# Antibody Fv variants against a bacterial RidA family protein

Target, a bacterial RidA family protein: MQQRIPVITPEAPAAIGPYSQAVRTDSFLFTSGIIPIDIQTGGISEGSIEEHAHLVFRYLSAVAEAAGTCLARAVKVTIFLTDIAHFQQVNAVYTQYFNEPYPARTALQVAALPKGAMIEVEAVILL

Starting Fv, numbered sequentially along each chain: VH: QVQLQQSGPRLVRPSQTLSLTCAISGDSITRRFAYWSWIRQSPSRGLEWLGRTHYVGEWVNKYAVSVESRITVNPDTSRNQFTLQLNSVTPEDTALYYCARSSRTPRKWFTIKYWGQGTLVTVSS VL: QSALTQPASVSGSPGQSITISCTGTSSDVKGGIYVHWYQQHPDKAPKVLLYEGKKRASGVSSRFSGSKSGNTASLTISGLQAEDQADYHCQSLGPGQRLVFGGGTKLTVL

Predicted starting complex, target first:
């Protein structure tokens, strides 16, 4: 019987509701969607879309490492944007955190994200 | 308190291998959110990052392009240390060599807080 | 052979303010956010002053501040003191998360 083991790290935004930062199974880690929260203030970090993308990918990396894996083992990445015009800027940042073989990827525009964030990212990562 | 203590020869002849060791106290080499790096400094090039290793269930290395054909960084978990091997040295490899620990945490991404004492290595006949 | 350009030297008198620049060619430096600053006194290892362009490390005087404009990050030292005489290095990331340092700036306090 596979188990579902929650992952917790102080190096990423804490879960503030009925969810985990990530859940690991025997083979895969499933992260929550991550937005660019400043951990010290609890609000959205100040900065450009590029700075927000950097922060989110660094949080994803921290969650992966807390689970005993790494961002390089990602198999699926989903990027939610409130403005799809930002995609090329986000993609320039993205290439700094992922290498071949690249994970499968979806990017899409949504009407809104929590706390008025401009970007949210979730990943599925091989254990 | 984390401390990095370096050891190794100060004189190396051209074409030989430069080998330095960095012993870690006050922390584990497998500590989460840490990179273990080698950096050198010379008057002509300033500070130059050479390479790193880090642990994420397995050891992952990354090297500077300028030296990647000649460098190896080896972790040693049992001795809590890591080594630099730089093959086929020339006088251009004469420099002050530092080992260092840099951060992998989101807020201090690649900040280098802990440095070894430095080892001046001269490459000459 | 650094992708980050710093002036080789700057000087100032006690009590003055000085600024040291660090200019890169990549979009990662445009925000100035991923440039760290280090102070290095003679015969000592570098010591982090500012991380992410403007956040002071523990124990660093508020006389040290950072800013950015375009592809240039700047370190400003106000109220210059004799002990500020040192080398200053900026650091960022290059392709593949390889660390890149500026060439270093020697600050002389006259």
């Amino acid at each position: 019987m596979q188990q579902r083991i929650p992952v917790i790290t102080p190096e990423a935004p804490a879960a503030i509701g009925p969810y985990s930062q990530a859940v690991r199974t025997d083979s895969f880690l499933f992260t929550s969607g991550i937005i660019p929260i400043d951990i010290q203030t609890g609000g959205i970090s100040e900065g450009s879309i590029e700075e927000h993308a950097h922060l989110v990918f660094r949080y994803l990396s921290a969650v992966a490492e807390a689970a005993g894996t790494c961002l390089a083992r990602a198999v699926k990445v989903t990027i939610f944007l409130t403005d799809i015009a930002h995609f090329q800027q986000v993609n320039a940042v993205y290439t700094q955190y992922f290498n071949e073989p690249y994970p499968a990827r979806t990017a899409l525009q949504v009407a809104a994200l929590p706390k008025g964030a401009m970007i949210e990212v979730e990943a599925v990562i091989l254990l | 308190q984390v401390q990095l203590q370096q050891s190794g020869p100060r004189l190396v002849r051209p074409s030989q291998t430069l080998s330095l060791t960095c012993a870690i106290s006050g922390d584990s080499i497998t500590r989460r959110f840490a990179y273990w790096s080698w950096i050198r400094q010379s008057p002509s090039r300033g500070l130059e990052w050479l390479g790193r290793t880090h642990y994420v269930g397995e050891w992952v290395n990354k090297y500077a392009v300028s030296v990647e054909s000649r460098i190896t960084v080896n972790p040693d978990t049992s001795r809590n240390q890591f080594t630099l091997q730089l093959n086929s040295v020339t006088p251009e490899d004469t420099a002050l060599y530092y080992c260092a620990r840099s951060s992998r945490t989101p807020r201090k991404w690649f900040t280098i807080k802990y440095w070894g004492q430095g080892t001046l290595v001269t490459v000459s006949s | 052979q650094s992708a980050l350009t710093q002036p080789a030297s700057v000087s100032g008198s006690p009590g003055q303010s000085i600024t040291i620049s660090c200019t890169g060619t990549s979009s990662d430096v445009k925000g100035g956010i991923y440039v760290h600053w280090y102070q290095q006194h003679p015969d000592k290892a570098p010591k982090v002053l500012l991380y992410e362009g403007k956040k002071r490390a523990s124990g660093v005087s508020s006389r040290f501040s950072g800013s950015k404009s375009g592809n240039t990050a700047s370190l400003t030292i106000s109220g210059l003191q004799a002990e500020d005489q040192a080398d200053y290095h900026c650091q960022s990331l290059g392709p593949g998360q390889r660390l890149v340092f500026g060439g270093g700036t020697k600050l002389t306090v006259l």

All structures were generated by a model, and effects on binding were predicted from them rather than measured.

## Step 1: heavy Phe33 to Tyr

Heavy Phe33 in CDR-H1, which rested against target Glu11, Ala62 and Glu65, was changed to Tyr. Predicted binding improved, and the variant became the working design. The ring kept its contacts and added hydrogen bonds to target Thr9 and the Ala62 backbone, suggesting that the hydroxyl reached polar partners without disturbing the fit.

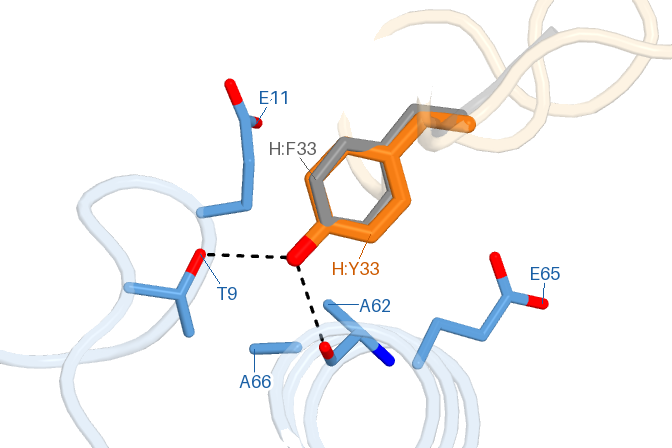
Heavy Phe33 (gray) to Tyr (orange), with target Thr9, Glu11, Ala62 and Glu65 in blue. Dashes in these pictures mark polar contacts in a single prediction; the text follows the consensus of the predictions, so the two can differ.

## Step 2: heavy Arg107 to Leu, light Tyr34 to Phe

Heavy Arg107 in CDR-H3 only grazed target Gln40, while light Tyr34 in CDR-L1 lay against target His54. The double mutant scored above the working design and replaced it. Leucine packed against target Ile39 and Gln40, and phenylalanine against target Arg58. A nonpolar neighbor plausibly suited the isoleucine, although neither mutation was tested alone.

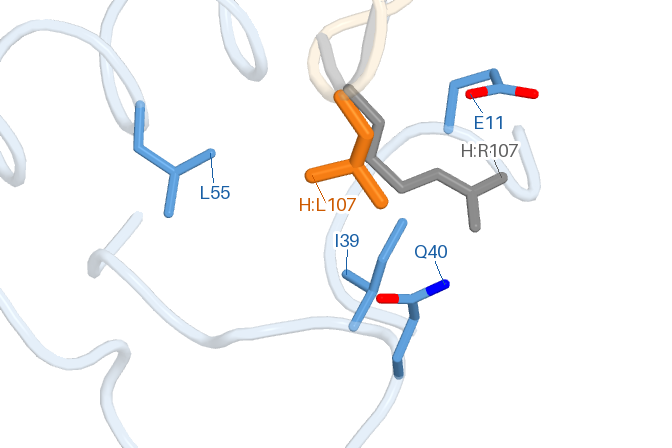
Heavy Arg107 to Leu, with target Ile39 and Gln40.

## Step 3: heavy Tyr33 to Leu

Leucine replaced heavy Tyr33, which contacted target Thr9, Glu11, Ala62 and Glu65. Predicted binding was reduced, so tyrosine stayed. Leucine reached only target Glu65, probably because it lacked both the broad ring and the hydroxyl.

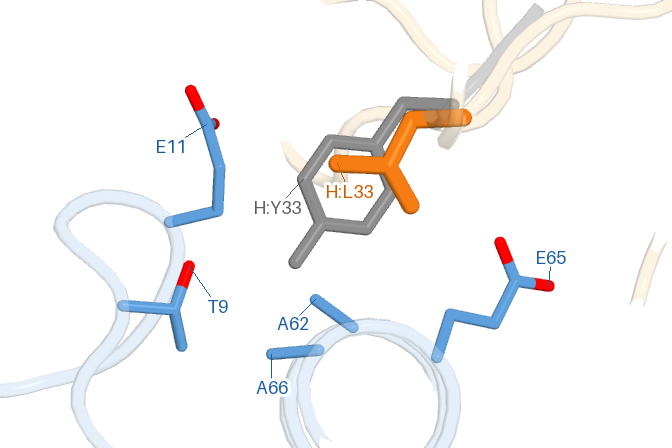
Heavy Tyr33 to Leu, with target Thr9, Ala62 and Glu65.

## Step 4: heavy Tyr33 to Leu, heavy Thr105 to Leu

The same mutation was paired with leucine at heavy Thr105, a CDR-H3 residue touching target Glu11. This variant scored below the working design and was dropped. Both leucines met target Glu11, and heavy Leu33 also covered target Ala62 and Glu65, pointing to tyrosine's missing hydrogen bonds as a likely cost.

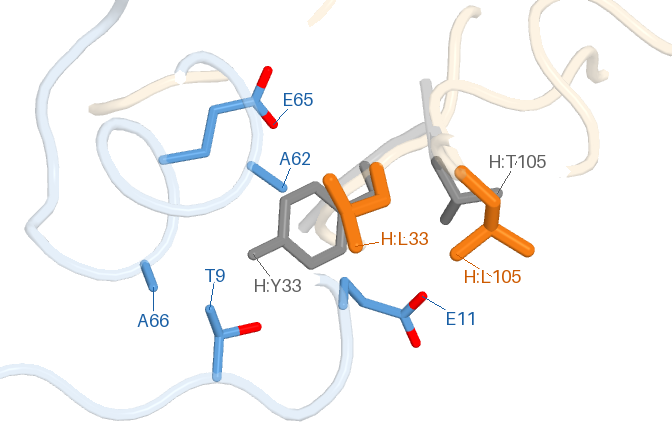
Heavy Tyr33 and Thr105 to Leu, with target Thr9, Glu11 and Ala62.

## Step 5: heavy Arg104 to Ser, heavy Pro106 to Gln

In CDR-H3, heavy Arg104 formed a salt bridge with target Glu65. Heavy Pro106 nestled among target Glu11, Arg58, Tyr59 and Ala62, its backbone hydrogen-bonded to that arginine. Mutating both greatly reduced predicted binding, and neither change was kept. The variant could not be placed reliably; lost charge pairing or an altered loop shape may have been responsible.

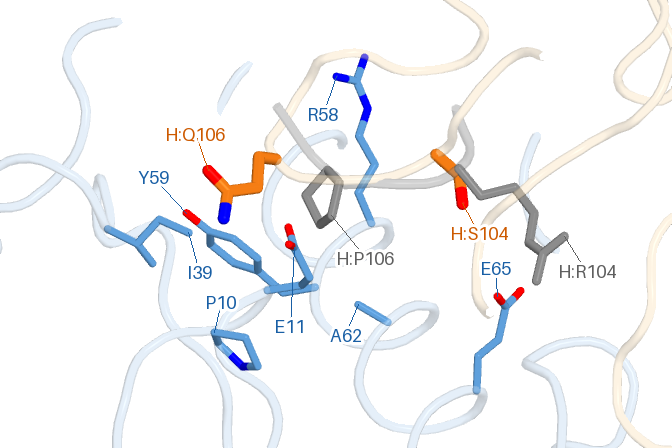
Heavy Arg104 to Ser and Pro106 to Gln, overlaid on the earlier pose with target Arg58, Tyr59 and Glu65.

## Step 6: heavy Pro106 to Ala, light Gly32 to Ala

Alanines replaced the closely packed heavy Pro106 and light Gly32, a CDR-L1 residue brushing target His54 and Gln96. The pair scored below the working design and was set aside. Heavy Ala106 kept the backbone hydrogen bond but lost target Glu11 and Ala62, while light Ala32 only skimmed target His54. The smaller packing surface at heavy position 106 was a plausible cause.

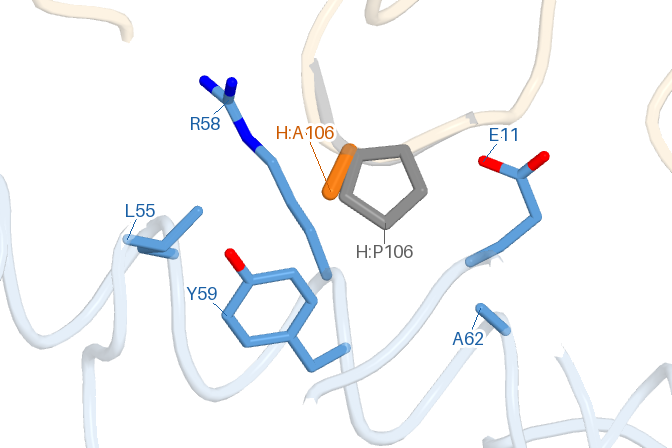
Heavy Pro106 to Ala, with target Glu11, Arg58, Tyr59 and Ala62.

## Step 7: light Ile33 to His

Light Ile33 in CDR-L1 leaned on target Glu51. Histidine left predicted binding essentially unchanged and was not adopted. It contacted target His54 and hydrogen-bonded to target Gln96, while heavy Arg32 picked up target Glu65. The exchange of contacts apparently balanced out.

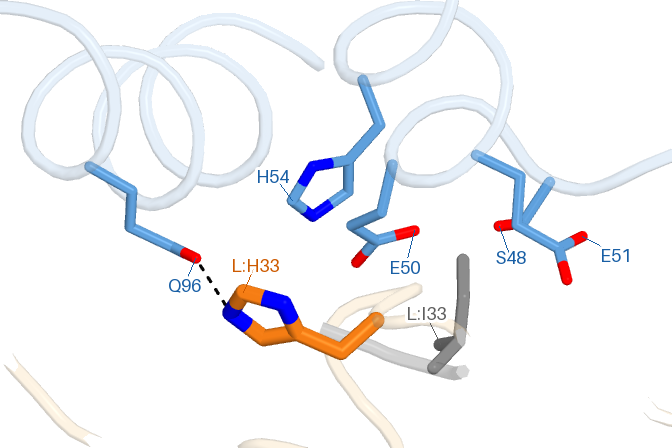
Light Ile33 to His, with target Glu51, His54 and Gln96.

## Step 8: heavy Tyr33 to Trp, heavy Val56 to Phe

Larger side chains replaced the hydrogen-bonding heavy Tyr33 and heavy Val56, which touched target Glu65 and Cys70 from CDR-H2. The result scored far below the working design and was discarded. Phenylalanine added target Gly68 and Thr69, but tryptophan lost the hydrogen bonds and target Glu11. Heavy Arg104 also stopped packing against target Glu65, possibly through crowding.

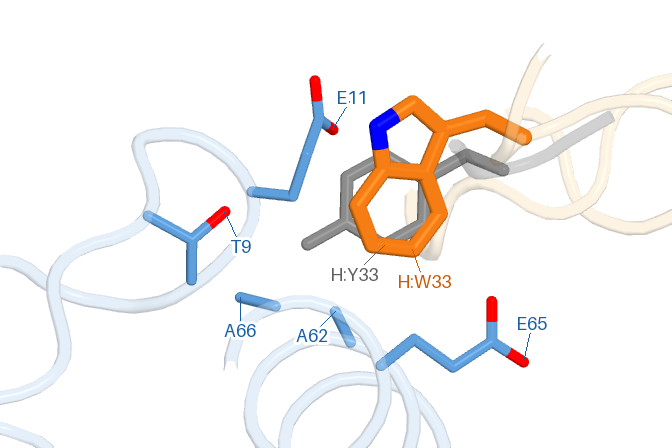
Heavy Tyr33 to Trp, with target Thr9, Glu11 and Glu65.

## Step 9: heavy Arg104 to Phe, light Gln97 to Glu

Heavy Arg104 paired with target Glu65, and light Gln97 in CDR-L3 hydrogen-bonded to the target Gln96 backbone. Predicted binding fell with these mutations, which were not retained. Phenylalanine moved to target Ser61; glutamate met target Tyr97 and bonded backbone to backbone with target Gln96. Heavy His54, Val56 and Glu58 gained contacts with target Glu65, Thr69 and Arg73, respectively, while heavy Leu107 lost target Ile39. The gains seemingly could not offset losing that packing and the original salt bridge.

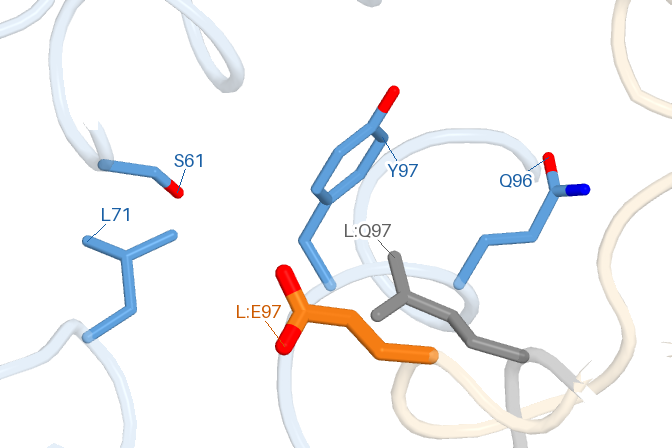
Light Gln97 to Glu, with target Gln96 and Tyr97.

## Step 10: heavy Trp109 to Ala, light Gly31 to Leu

Heavy Trp109 in CDR-H3 spanned target Arg58, Ser61 and Tyr97, whereas light Gly31 in CDR-L1 scarcely reached target His54 and Gln96. Predicted binding was sharply reduced, and the working design stood. No dependable binding geometry emerged. Removing the broad indole could have left a gap, or leucine could have strained the light-chain loop.

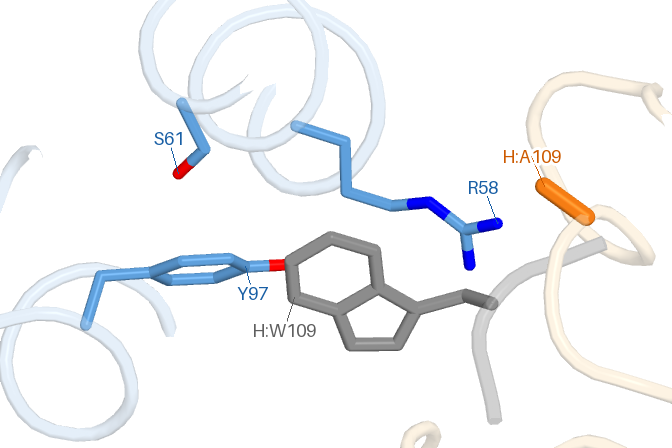
Heavy Trp109 to Ala, with target Arg58, Ser61 and Tyr97.

## Step 11: heavy Arg31 to Ser, heavy Tyr33 to Leu

Heavy Arg31 in CDR-H1 had no persistent target partner, unlike heavy Tyr33 with its packing and hydrogen bonds. This combination scored far below the working design and was dropped. Serine likewise had no steady contact, and leucine retained only target Glu11. Heavy Arg32 traded packing on target Ala66 for a hydrogen bond to the target Glu65 backbone, and heavy Arg104 lost its packing on that glutamate. The drop exceeded that for leucine alone, suggesting that heavy Arg31 supported the loop indirectly.

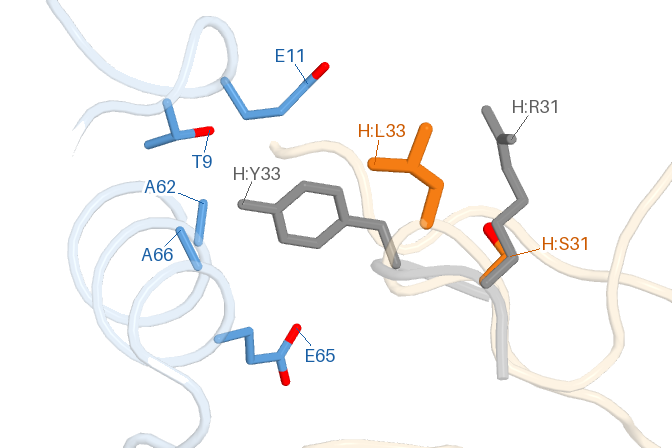
Heavy Arg31 to Ser and Tyr33 to Leu, with target Glu11, Glu65 and Ala66.

## Step 12: heavy Arg32 to Val

Heavy Arg32 in CDR-H1 sat against target Ala66. Valine scored about level with the working design, so arginine remained. The new side chain touched target Glu65 instead, implying that a positive charge was dispensable here.

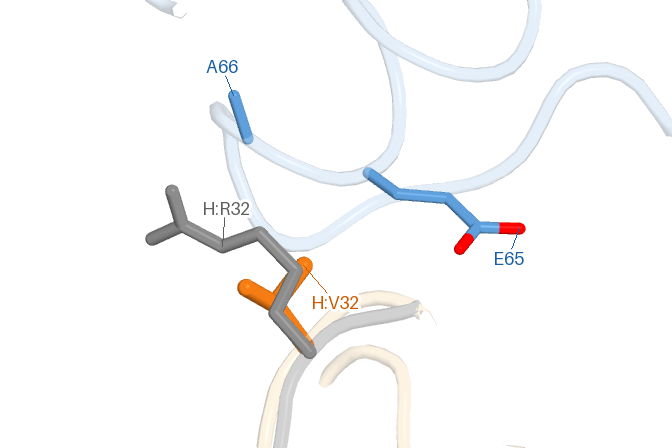
Heavy Arg32 to Val, with target Glu65 and Ala66.

## Step 13: heavy Pro106 to Asp, light Gly31 to Ala

Heavy Pro106 fitted against target Glu11, Arg58, Tyr59 and Ala62, and light Gly31 lay just within reach of target His54 and Gln96. A large reduction in predicted binding ruled out their replacements. The variant's placement was uncertain, but aspartate may have been repelled by target Glu11 while giving up proline's rigidity.

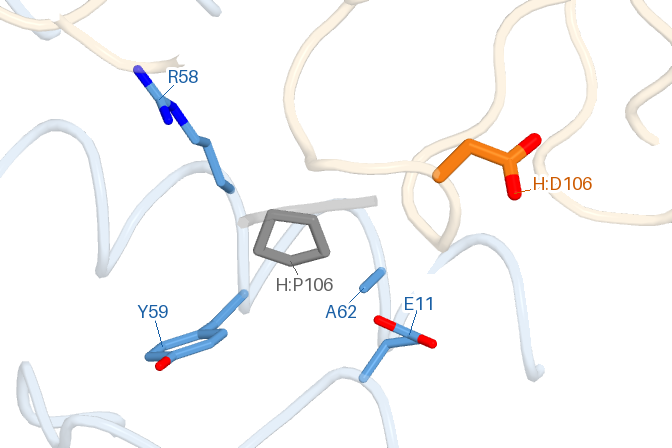
Heavy Pro106 to Asp, overlaid on the earlier pose with target Glu11, Arg58 and Tyr59.

## Step 14: heavy Tyr35 to Ala, heavy Thr111 to Val

Neither heavy Tyr35 in CDR-H1 nor heavy Thr111 in CDR-H3 consistently touched the target. Together, the mutations improved predicted binding and entered the working design. The new residues also lacked steady contacts, and heavy Arg104 lost its packing on target Glu65 while keeping the salt bridge. The contacts did not explain the gain.

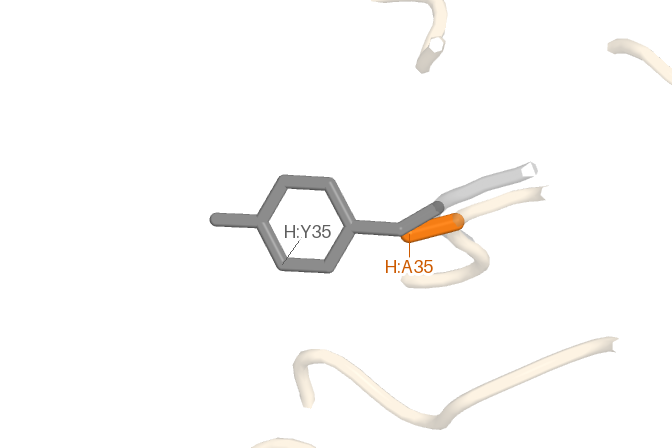
Heavy Tyr35 to Ala, with no target residue close enough to draw.

## Step 15: heavy Arg104 to His, light Glu52 to Arg

Heavy Arg104 and light Glu52, in CDR-L2, formed salt bridges with target Glu65 and Arg58, respectively. The variant scored far below the working design and was rejected. Its orientation was unresolved, but both bridges were probably lost: histidine is mostly neutral, and the new arginine would face a like charge.

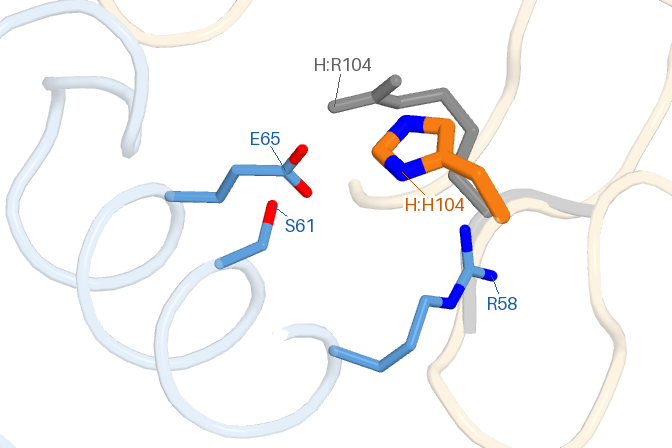
Heavy Arg104 to His, with target Arg58, Ser61 and Glu65.

## The resulting design and the target's preferences

The best design scored far above the start. It carried heavy Phe33 to Tyr, Tyr35 to Ala, Arg107 to Leu and Thr111 to Val, together with light Tyr34 to Phe.

Final sequence: VH: QVQLQQSGPRLVRPSQTLSLTCAISGDSITRRYAAWSWIRQSPSRGLEWLGRTHYVGEWVNKYAVSVESRITVNPDTSRNQFTLQLNSVTPEDTALYYCARSSRTPLKWFVIKYWGQGTLVTVSS VL: QSALTQPASVSGSPGQSITISCTGTSSDVKGGIFVHWYQQHPDKAPKVLLYEGKKRASGVSSRFSGSKSGNTASLTISGLQAEDQADYHCQSLGPGQRLVFGGGTKLTVL

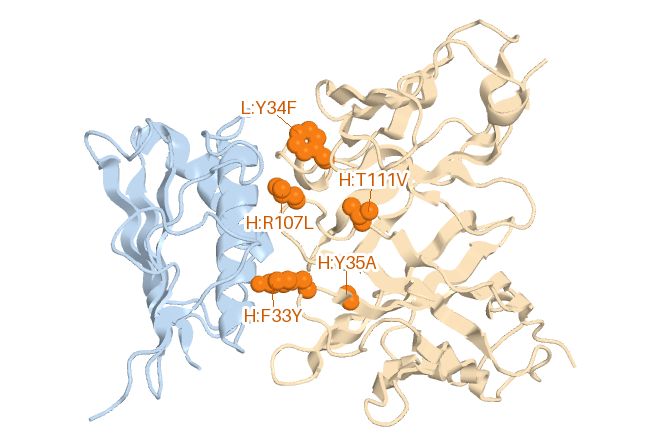
The final complex, with the target pale blue, the binder pale orange and mutated side chains as orange spheres.

The confidently modelled interface centered on the target helix bearing Arg58, Ala62 and Glu65. The predictions most directly favored tyrosine at heavy 33, combining an aromatic ring with a hydrogen-bonding hydroxyl. With less certainty, because the mutations came in pairs, they favored compact proline at heavy 106, broad tryptophan at heavy 109, nonpolar leucine at heavy 107, and complementary charges: heavy Arg104 opposite target Glu65, and light Glu52 opposite target Arg58.

Heavy 32 and light 33 each tolerated the one substitution tried. The predictions disfavored leucine at heavy 33, added bulk at heavy 33 and 56 together, and variants that removed those salt bridges or the CDR-H3 proline or tryptophan.